# Antibody Fv design against a Chloroflexota aspartic protease

The target was a retroviral-like aspartic protease family protein from Chloroflexota.

Target sequence: MTISFEYDSGYPGPAFPVMEISLSNHKGEHLTAVTAYIDTGSDASTIPLAILGQIAARHLDHRWARAIEGTRYAVNTYLVTIHIGSEQLNGIQVIANEHTDEVIIGRDVLNQLHLTLDGLGLTTTISQLDS

Starting Fv, with the heavy (HC) and light (LC) chains each numbered sequentially: VH: QVQLQQSDAELVKPGASVKISCKASGYTFILYPMHWVKQKPEQGLEWIGYIIPGSGKAKYNEKFKGKATLTADKSSSTAYMQLNSLTSEDSAVYFCKMGYPGYWGQGTTLTVSS VL: DIVMTQSQKFMSTSLGNRVSVTCKASQNIFKRLAWFQQKPGQSPKTLIYSASTRFSGVPDRFTGSGSGTDFTLTINNVQSEDLAEYFCQQNQKKPLTFGGGTKLEIK

This is the structural model for those sequences.
């Protein structure tokens, strides 16, 4: 079974690959639907602080994150559950974003998916195994 | 520099079809959907739909399904809109527009009169 | 469909003044809103995208604000070339929809 999403053609510049997900706290409470931007260059997923507050996500700790050029910086992290179609990814430690409203999905989530980015069709496809 | 050059104004009879072109230059054509917008005097703007040039797939505002057909030719960087079964209600200026926040074509005036 | 409402159809002002054009969405569109300027006899031009970000080449006297359902385009220090009609558009949900427009006159 597969699900597909059109790239965000309203994003400035070339259309941006996205997926539609839902976010909840670690208990599955306060489910909130969002559009997530796919960023294979990011180690960790990043969620706006306002959304983390809305779902009452538990603050965990601060940790180091790494930019592509290797620079390390401290960030605040929160515990969330990420819902993608019928799948859920529990216990994801995400970085708080205090500056934008964008939800960024990094390799902490992407590496748990069979993902296809179809640039000619401007379509994201996620393959889900039905067991 | 981005340019969207639309075909010339058309005067057509009711019941006919017309095909409006939009030639893109100054950017990579397949990176952006091409949108089409209808403007009637004093009635504002209506989104018709878009074409994804890389796949040839289109999405339509439900109001324009059956009226409009969107296509694209990747080799010439040109998008097309065909309007069928024309009536006086189709008289308008039609714009192509590259993706968001995109550039606009100069407009093509369509006049449908008997 | 998401209805975009620009309650002021006409506005008149003098050179150098500040004007605000409003746009209301019938449901939450977050910041998925653009502002366009259309001068008489011309095609529209993009002014603002993502509610508050200026498009390339747009003077900083144009500012966009708002999120959710209520949005404002503010024109500071109005110039004679600002004689135009201003439209908002949402891109949160298809079909994409436009506001009815606000015509700005300069006396």
């Amino acid at each position: 079974m597969t699900i597909s999403f059109e790239y965000d053609s309203g994003y400035p510049g070339p259309a941006f690959p996205v997926m539609e997900i839902s976010l909840s706290n670690h208990k599955g409470e306060h489910l909130t639907a969002v559009t997530a931007y796919i960023d294979t260059g990011s180690d960790a997923s990043t969620i706006p602080l306002a959304i983390l507050g809305q779902i009452a996500a538990r603050h965990l700790d601060h940790r180091w994150a790494r930019a592509i050029e290797g620079t390390r910086y401290a960030v605040n992290t929160y515990l969330v559950t990420i819902h993608i179609g019928s799948e859920q990814l529990n216990g994801i430690q995400v970085i708080a974003n205090e500056h934008t409203d964008e939800v960024i999905i990094g390799r902490d989530v992407l590496n748990q998916l069979h993902l296809t980015l179809d640039g000619l069709g401007l379509t994201t496809t996620i393959s889900q195994l039905d067991s | 520099q981005v340019q969207l050059q639309q075909s010339d104004a058309e005067l057509v009879k009711p019941g006919a079809s017309v095909k409006i072109s939009c030639k893109a230059s100054g950017y990579t054509f397949i990176l952006y959907p091409m949108h089409w917008v209808k403007q009637k005097p004093e009635q504002g703007l209506e989104w018709i739909g878009y074409i994804i040039p890389g796949s040839g797939k289109a999405k339509y505002n439900e109001k324009f399904k059956g009226k409009a057909t969107l296509t694209a030719d990747k080799s010439s960087s040109t998008a097309y809109m065909q309007l069928n079964s024309l009536t006086s209600e189709d008289s308008a200026v039609y714009f192509c527009k590259m993706g968001y926040p995109g550039y606009w074509g100069q407009g093509t005036t369509l006049t449908v009169s008997s | 469909d998401i209805v975009m409402t620009q309650s002021q159809k006409f506005m008149s002002t003098s050179l150098g003044n500040r004007v605000s054009v409003t746009c209301k969405a019938s449901q939450n569109i977050f910041k998925r809103l653009a502002w366009f300027q259309q001068k008489p006899g011309q095609s529209p031009k993009t002014l603002i995208y993502s509610a508050s970000t200026r498009f390339s080449g747009v003077p900083d006297r144009f500012t966009g604000s708002g999120s959710g359902t209520d949005f404002t385009l503010t024109i500071n220090n109005v110039q004679s070339e600002d004689l135009a009609e201003y439209f908002c558009q949402q891109n949160q949900k298809k079909p994409l929809t436009f506001g009815g427009g606000t015509k700005l006159e300069i006396k």

No experimental measurements were used; all structures and binding effects are computational predictions.

## The heavy-chain loops

The first candidate carried HC Gly99→Ser and outperformed the starting design in predicted binding. Both glycine and serine at this CDR-H3 position only grazed target Ser9, but the neighbouring HC Tyr100 exchanged its packing on target Gly10 for Gly13. The benefit may therefore have come from a small adjustment of the loop. This candidate became the working design.

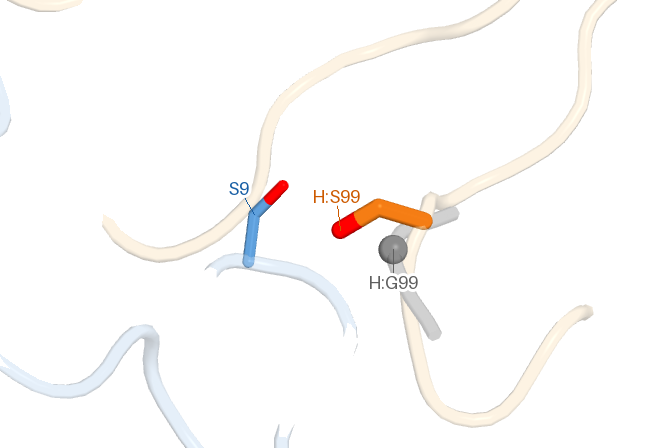
HC Gly99→Ser beside target Ser9, with the old side chain in gray, the new one in orange and target residues in blue. Only one of the repeated predictions is pictured each time, with dashes for its possible hydrogen bonds; only those that persist from model to model count as bonds in the text.

HC Pro33→Gly and Ile52→Glu were evaluated together, giving a far looser predicted binder than the working design. In CDR-H1, Pro33 had rested against target Ser9 and Leu122, while Ile52 in CDR-H2 had covered target Gly121 and Leu122. The candidate could not be placed reliably on the target. Removing one nonpolar partner of the leucine and giving the other a charge plausibly disrupted this patch, and neither mutation was kept.

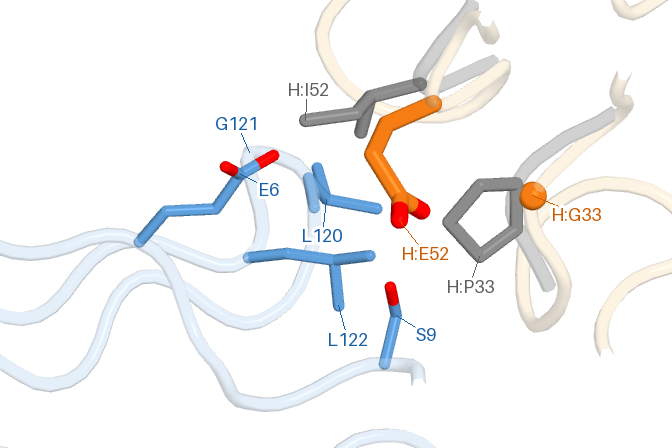
HC Ile52→Glu and Pro33→Gly, superimposed on the earlier pose, with target Glu6, Ser9, Leu120, Gly121 and Leu122.

The HC Gly54→Ser and Tyr100→Lys mutations severely compromised predicted affinity. Gly54 had lain at the edge of target Leu120, and the Tyr100 ring had packed against target Pro12 and Gly13. No dependable pose emerged. Lysine may have been poorly suited to that uncharged surface, or CDR-H2 may have needed the flexibility of glycine. The pair was discarded.

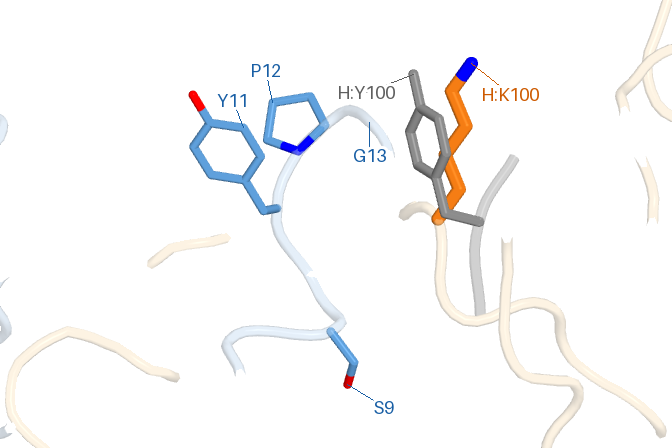
HC Tyr100→Lys with target Ser9, Tyr11, Pro12 and Gly13.

## The light-chain loops and heavy-chain rim

The candidate bearing HC Pro101→Ala with LC Asn91→Ala, Lys94→His and Pro95→Ser was predicted to stick to the target far worse than the working design. In CDR-L3, Lys94 had formed a salt bridge with target Glu6 and Asn91 had brushed target Gly10, while neither proline had a stable contact. The new binding mode was uncertain. Histidine, being mostly neutral, was unlikely to preserve the bridge, and losing two prolines could have loosened both loops. All four mutations were dropped.

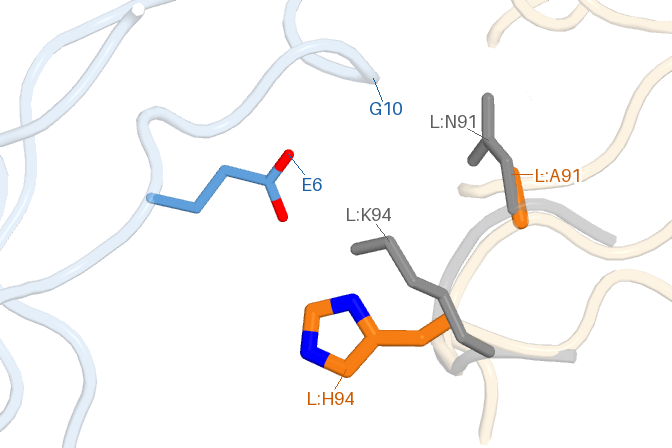
LC Lys94→His and Asn91→Ala, superimposed on the earlier pose, with target Glu6 and Gly10.

When the binder was modified through HC Pro33→Ala and LC Lys31→Asn, its predicted affinity fell sharply, and no reliable pose was found. LC Lys31, in CDR-L1, had no steady partner at this stage. Suspicion thus rested more on the loss of the proline ring from target Ser9 and Leu122, although the two effects were not separated. The working design was unchanged.

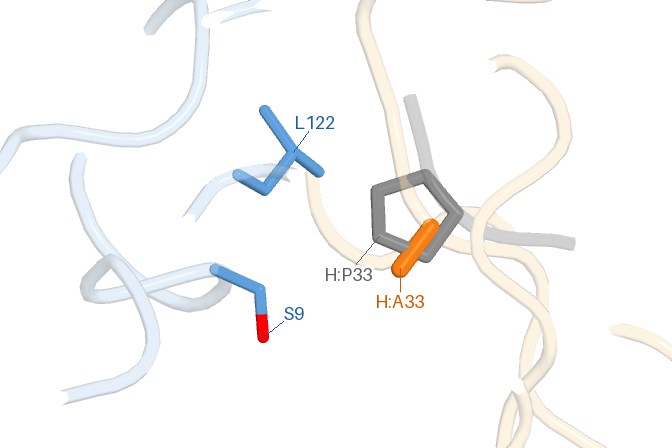
HC Pro33→Ala with target Ser9 and Leu122.

With HC Tyr32→Ser, Gly54→Lys and Ser55→Arg and LC Arg32→Pro, predicted binding went down steeply. HC Tyr32 had packed on target Gly13 and Pro14, and HC Ser55 had shared a backbone hydrogen bond with target Leu120. LC Arg32 had made a salt bridge to target Asp8 and a hydrogen bond to target Tyr37. The candidate lacked a credible pose and was set aside. It had removed two interacting side chains and introduced two long cations near a leucine, any of which could have contributed.

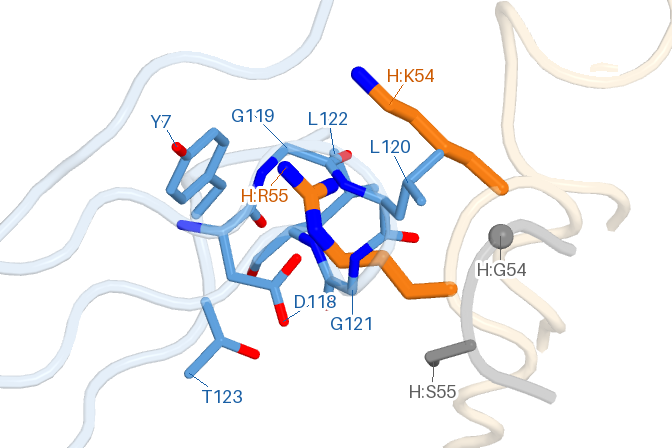
HC Ser55→Arg and Gly54→Lys, superimposed on the earlier pose, with target Tyr7 and Asp118 to Thr123.

A candidate carrying HC Leu31→Asp, Ile52→Thr and Gly54→Asn with LC Arg32→Ser greatly underperformed the working design in predicted binding. HC Leu31 and Gly54 had been only marginally in contact with target Ala15 and Leu120, respectively. With the new pose unresolved, the likelier explanations were reduced nonpolar cover for target Leu122 and the loss of the arginine opposite target Asp8. None of these mutations was retained.

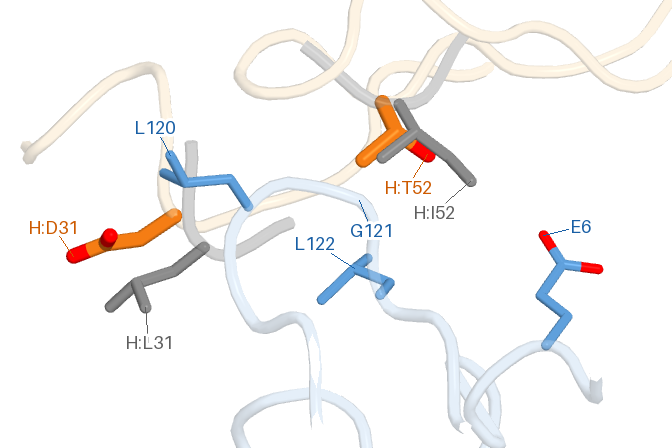
HC Ile52→Thr and Leu31→Asp, superimposed on the earlier pose, with target Glu6, Leu120, Gly121 and Leu122.

## HC position 33 and CDR-H3

HC Pro33→Ile was evaluated alone, and the result was a looser predicted binder than the working design. Isoleucine kept a nonpolar side chain where proline had met target Ser9 and Leu122, yet the model did not settle on a trustworthy pose. Its branched shape may have fitted poorly among the existing neighbours. The working design kept its proline.

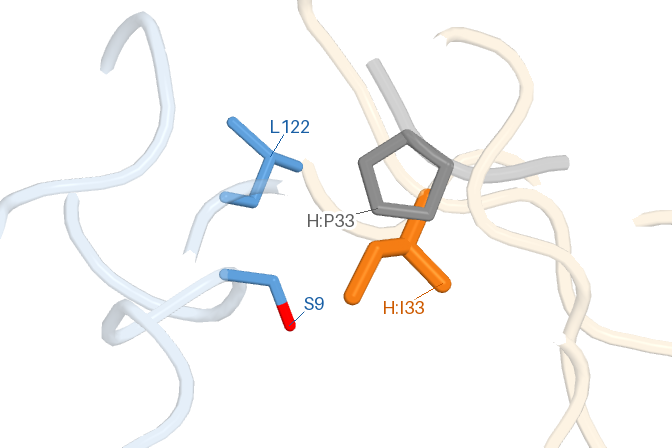
HC Pro33→Ile with target Ser9 and Leu122.

The combination of HC Leu31→Phe, Pro33→Ile and Tyr100→Ser with LC Gln92→Arg boosted predicted affinity. The Fv shifted on the target. Where HC Tyr100 had packed on target Pro12 and Gly13, serine lay against target Gly10, made a backbone-to-backbone hydrogen bond with Ser9 and hydrogen-bonded to the backbones of Gly10 and Tyr11. LC Arg92 formed a salt bridge with target Glu20, whereas glutamine had had no stable partner. HC Ile33 packed on target Leu122, and HC Phe31 only skimmed target Pro14.

The shift also brought LC Phe30 onto target Glu20, Ala33 and Val34. It cost the hydrogen bonds from HC Tyr50 to target Glu6 and from HC Ser55 to target Leu120, as well as the salt bridge from LC Arg32 to target Asp8. No single mutation could be credited, but an isoleucine that was unfavourable alone was evidently tolerated in this setting. All four entered the working design.

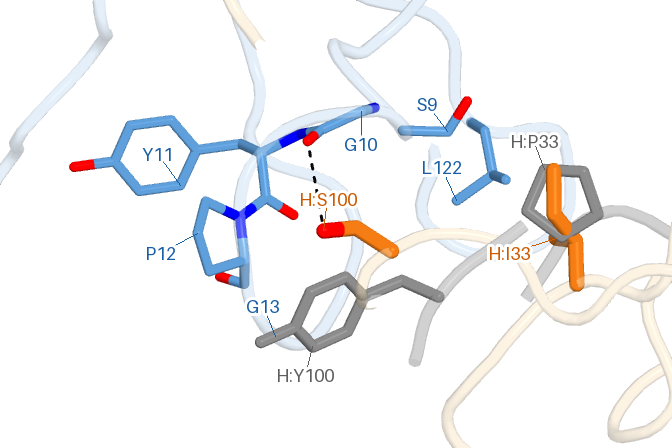
HC Tyr100→Ser and Pro33→Ile with target Ser9 to Gly13 and Leu122.

The binder bearing the reversion HC Ser99→Gly was predicted to stick better than the working design. Glycine lightly touched target Gly13 as well as Ser9. HC Ser100 gave up its hydrogen bond to target Tyr11, while HC Pro101 came to rest on target Gly10, Tyr11 and Pro12. Since serine had been preferred earlier, the choice at position 99 apparently depended on the surrounding loop and pose. Glycine was carried forward.

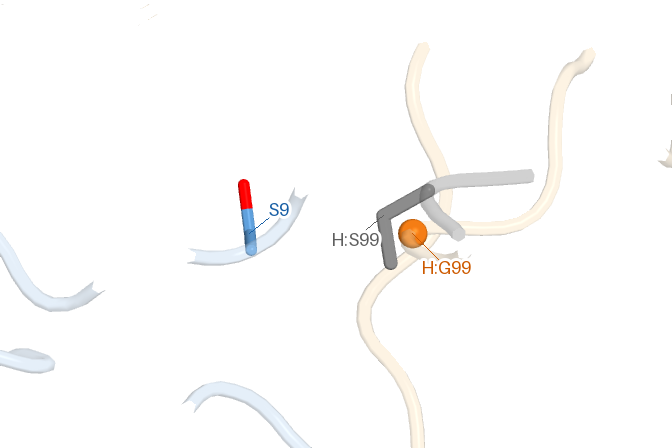
HC Ser99→Gly with target Ser9.

## Residues around the target's Ser9–Pro14 loop

Through HC Lys57→Thr and Pro101→Asn with LC Phe30→Asp and Tyr49→Met, predicted affinity fell markedly. HC Lys57 had only grazed target Leu120, but the other positions had supplied rings for packing: HC Pro101 on target Gly10 to Pro12, the framework residue LC Tyr49 on target Pro12, and LC Phe30 on target Glu20, Ala33 and Val34. No convincing pose remained. Besides the lost packing, aspartate may have been repelled by target Glu20. The set was rejected.

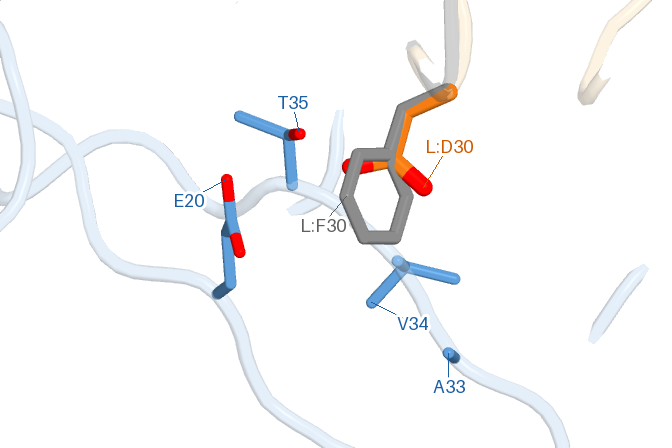
LC Phe30→Asp, superimposed on the earlier pose, with target Glu20, Ala33, Val34 and Thr35.

When HC Tyr32→Lys was made, predicted binding went down substantially. Tyrosine had packed against target Gly13 and Pro14, whereas lysine made only glancing contact with them. A flat aromatic ring can lie against exposed backbone and proline, and a flexible, charged chain probably could not reproduce that fit. Tyrosine was retained.

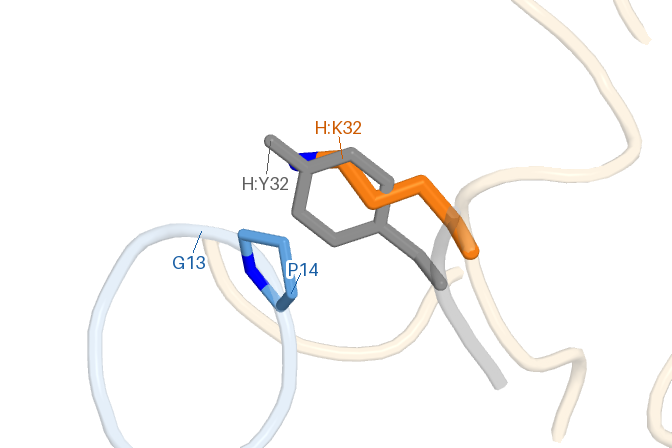
HC Tyr32→Lys with target Gly13 and Pro14.

The candidate carrying HC Ser100→Tyr with LC Lys31→Asn, Arg32→Lys and Lys94→Ala fell far short of the working design in predicted binding. By this stage HC Ser100 was hydrogen-bonded to the backbone of target Ser9 and Gly13. LC Lys31 and Lys94 formed salt bridges with target Asp101 and Glu6, respectively, and LC Arg32 bonded to the backbone of target Glu6 and Tyr7 while packing on Asp8. With so many polar contacts at stake and no reliable new pose, the cause could not be assigned. The candidate was discarded.

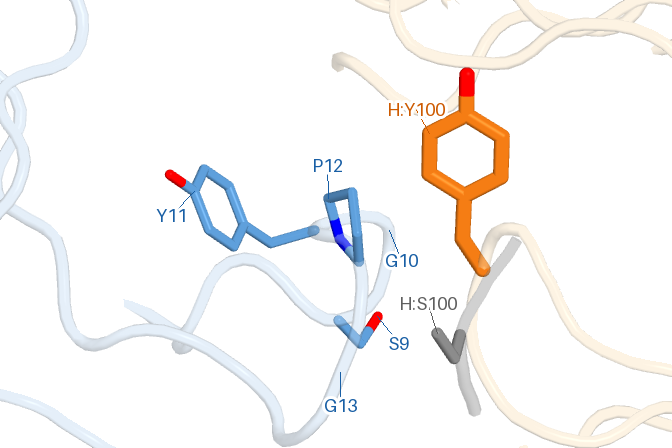
HC Ser100→Tyr with target Ser9 to Gly13.

HC Pro101→Ser, evaluated singly, produced a much looser predicted binder. Proline had spanned target Gly10, Tyr11 and Pro12, but serine reached only Gly10. Elsewhere HC Tyr50 lost its packing on target Leu122, while HC Ser55 gained contact with target Leu120. Proline probably provided both nonpolar surface and loop rigidity, consistent with the poor showing of the candidates containing alanine or asparagine here. It stayed in place.

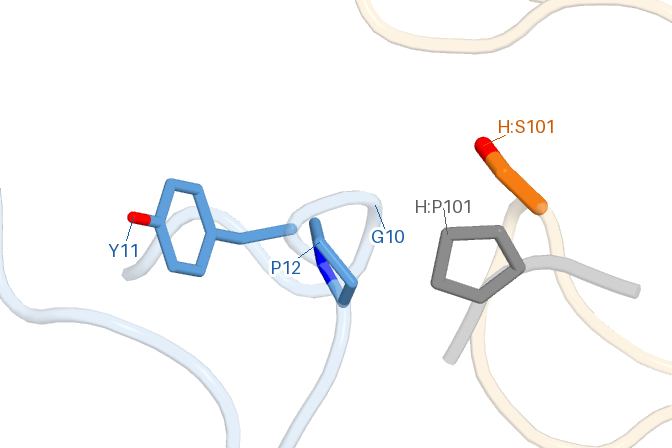
HC Pro101→Ser with target Gly10, Tyr11 and Pro12.

The HC Phe31→Leu, Tyr50→Phe and Ser100→Gln mutations, together with LC Phe30→Ile, heavily compromised predicted affinity. HC Phe31 had had little contact to lose, and phenylalanine preserved the ring that HC Tyr50 had placed on target Leu122. Glutamine may have crowded the backbone bonds at HC position 100, and isoleucine may have covered less of target Glu20, Ala33 and Val34. An uncertain pose left these possibilities open, and none of the mutations was adopted.

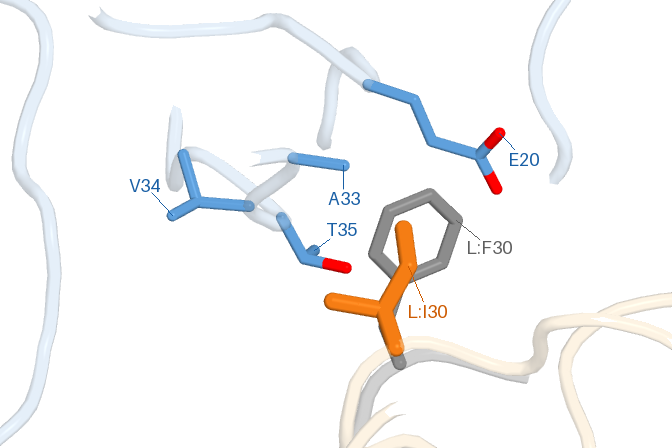
LC Phe30→Ile with target Glu20, Ala33, Val34 and Thr35.

The binder bearing only HC Ser100→Tyr was predicted to stick far worse than the working design. Tyrosine packed on target Gly10, Tyr11 and Pro12, but the hydrogen bonds to target Ser9 and Gly13 disappeared, and HC Pro101 lost contact with target Gly10 and Tyr11. Although the starting pose had accommodated tyrosine, in the shifted pose the ring seemed to compete with proline for the same surface. Serine was kept.

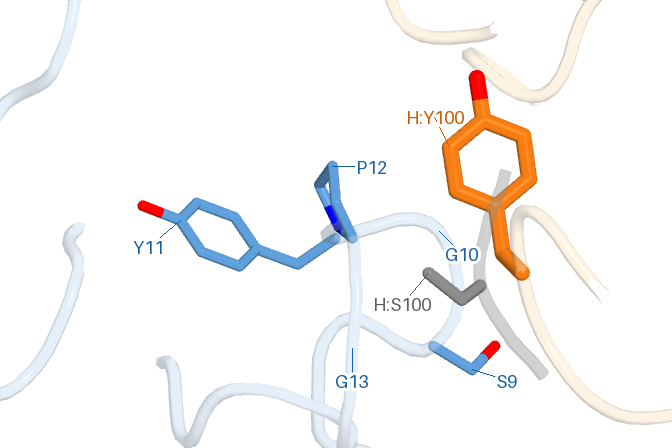
HC Ser100→Tyr with target Ser9 to Gly13.

## CDR-H2 and CDR-L3

The binder was modified through HC Ile52→Tyr and LC Lys94→Gln, and its predicted affinity rose. Tyrosine packed on target Leu122, as isoleucine had, although HC Ile33 lost that contact. HC Ser55 and Lys57 now packed on target Leu120, with Ser55 also hydrogen-bonding to its backbone. LC Gln94 only brushed target Glu6, giving up the lysine's salt bridge. Closer seating of CDR-H2 may have outweighed that loss, but the mutations were not tested separately. Both were retained.

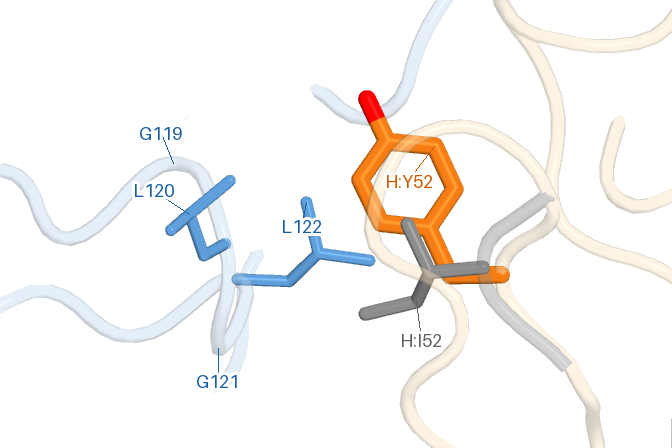
HC Ile52→Tyr with target Gly119, Leu120, Gly121 and Leu122.

## The resulting interface

This candidate was the best overall, with a confidently modelled interface and far better predicted binding than the starting Fv. It differed from the start by HC Leu31→Phe, Pro33→Ile, Ile52→Tyr and Tyr100→Ser and LC Gln92→Arg and Lys94→Gln.

Final sequence: VH: QVQLQQSDAELVKPGASVKISCKASGYTFIFYIMHWVKQKPEQGLEWIGYIYPGSGKAKYNEKFKGKATLTADKSSSTAYMQLNSLTSEDSAVYFCKMGSPGYWGQGTTLTVSS VL: DIVMTQSQKFMSTSLGNRVSVTCKASQNIFKRLAWFQQKPGQSPKTLIYSASTRFSGVPDRFTGSGSGTDFTLTINNVQSEDLAEYFCQQNRKQPLTFGGGTKLEIK

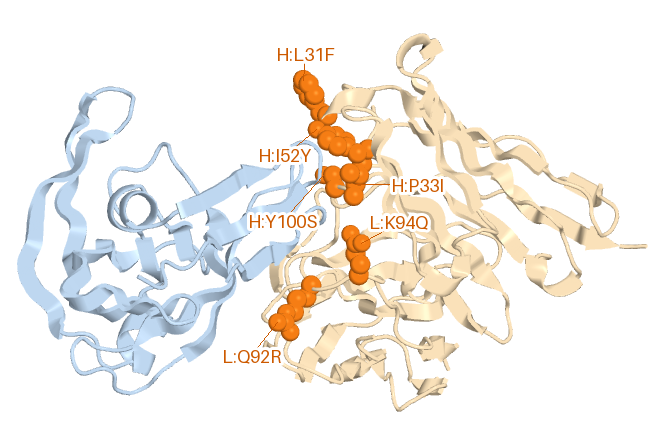
The final complex, with the target in pale blue, the binder in pale orange and side chains that differ from the start as orange spheres.

The clearest preferences lay along the target's Ser9–Pro14 loop. In the final pose, the predictions favoured a small serine at HC 100 for backbone hydrogen bonding, proline at HC 101 against target Gly10 to Pro12, and an aromatic ring at HC 32 over target Gly13 and Pro14. Glycine at HC 99 suited this arrangement, with HC Ile33 packing on target Ser9 and LC Tyr49 on target Pro12.

Support elsewhere came from combined mutations and modelled contacts, and was less direct. The predictions favoured a large, hydrophobic side chain at HC 52 against target Leu122, with HC Ser55 and Lys57 on target Leu120, and an aromatic residue at LC 30 over target Glu20 and Ala33 to Thr35. Basic residues complemented the acidic rim: HC Lys59 paired with target Glu6, LC Lys31 with target Asp101 and LC Arg92 with target Glu20. LC Arg32 hydrogen-bonded to the backbone of target Glu6 and Tyr7 and LC Asn91 to target Asp8, while the bridge from LC 94 proved dispensable alongside HC Tyr52.

The predictions argued against bulk at HC 100 in this pose and against replacing the rings of HC Tyr32 and Pro101. More tentatively, they disfavoured very small residues at HC 33, acidic residues at HC 52 or LC 30, and removal of LC Arg32.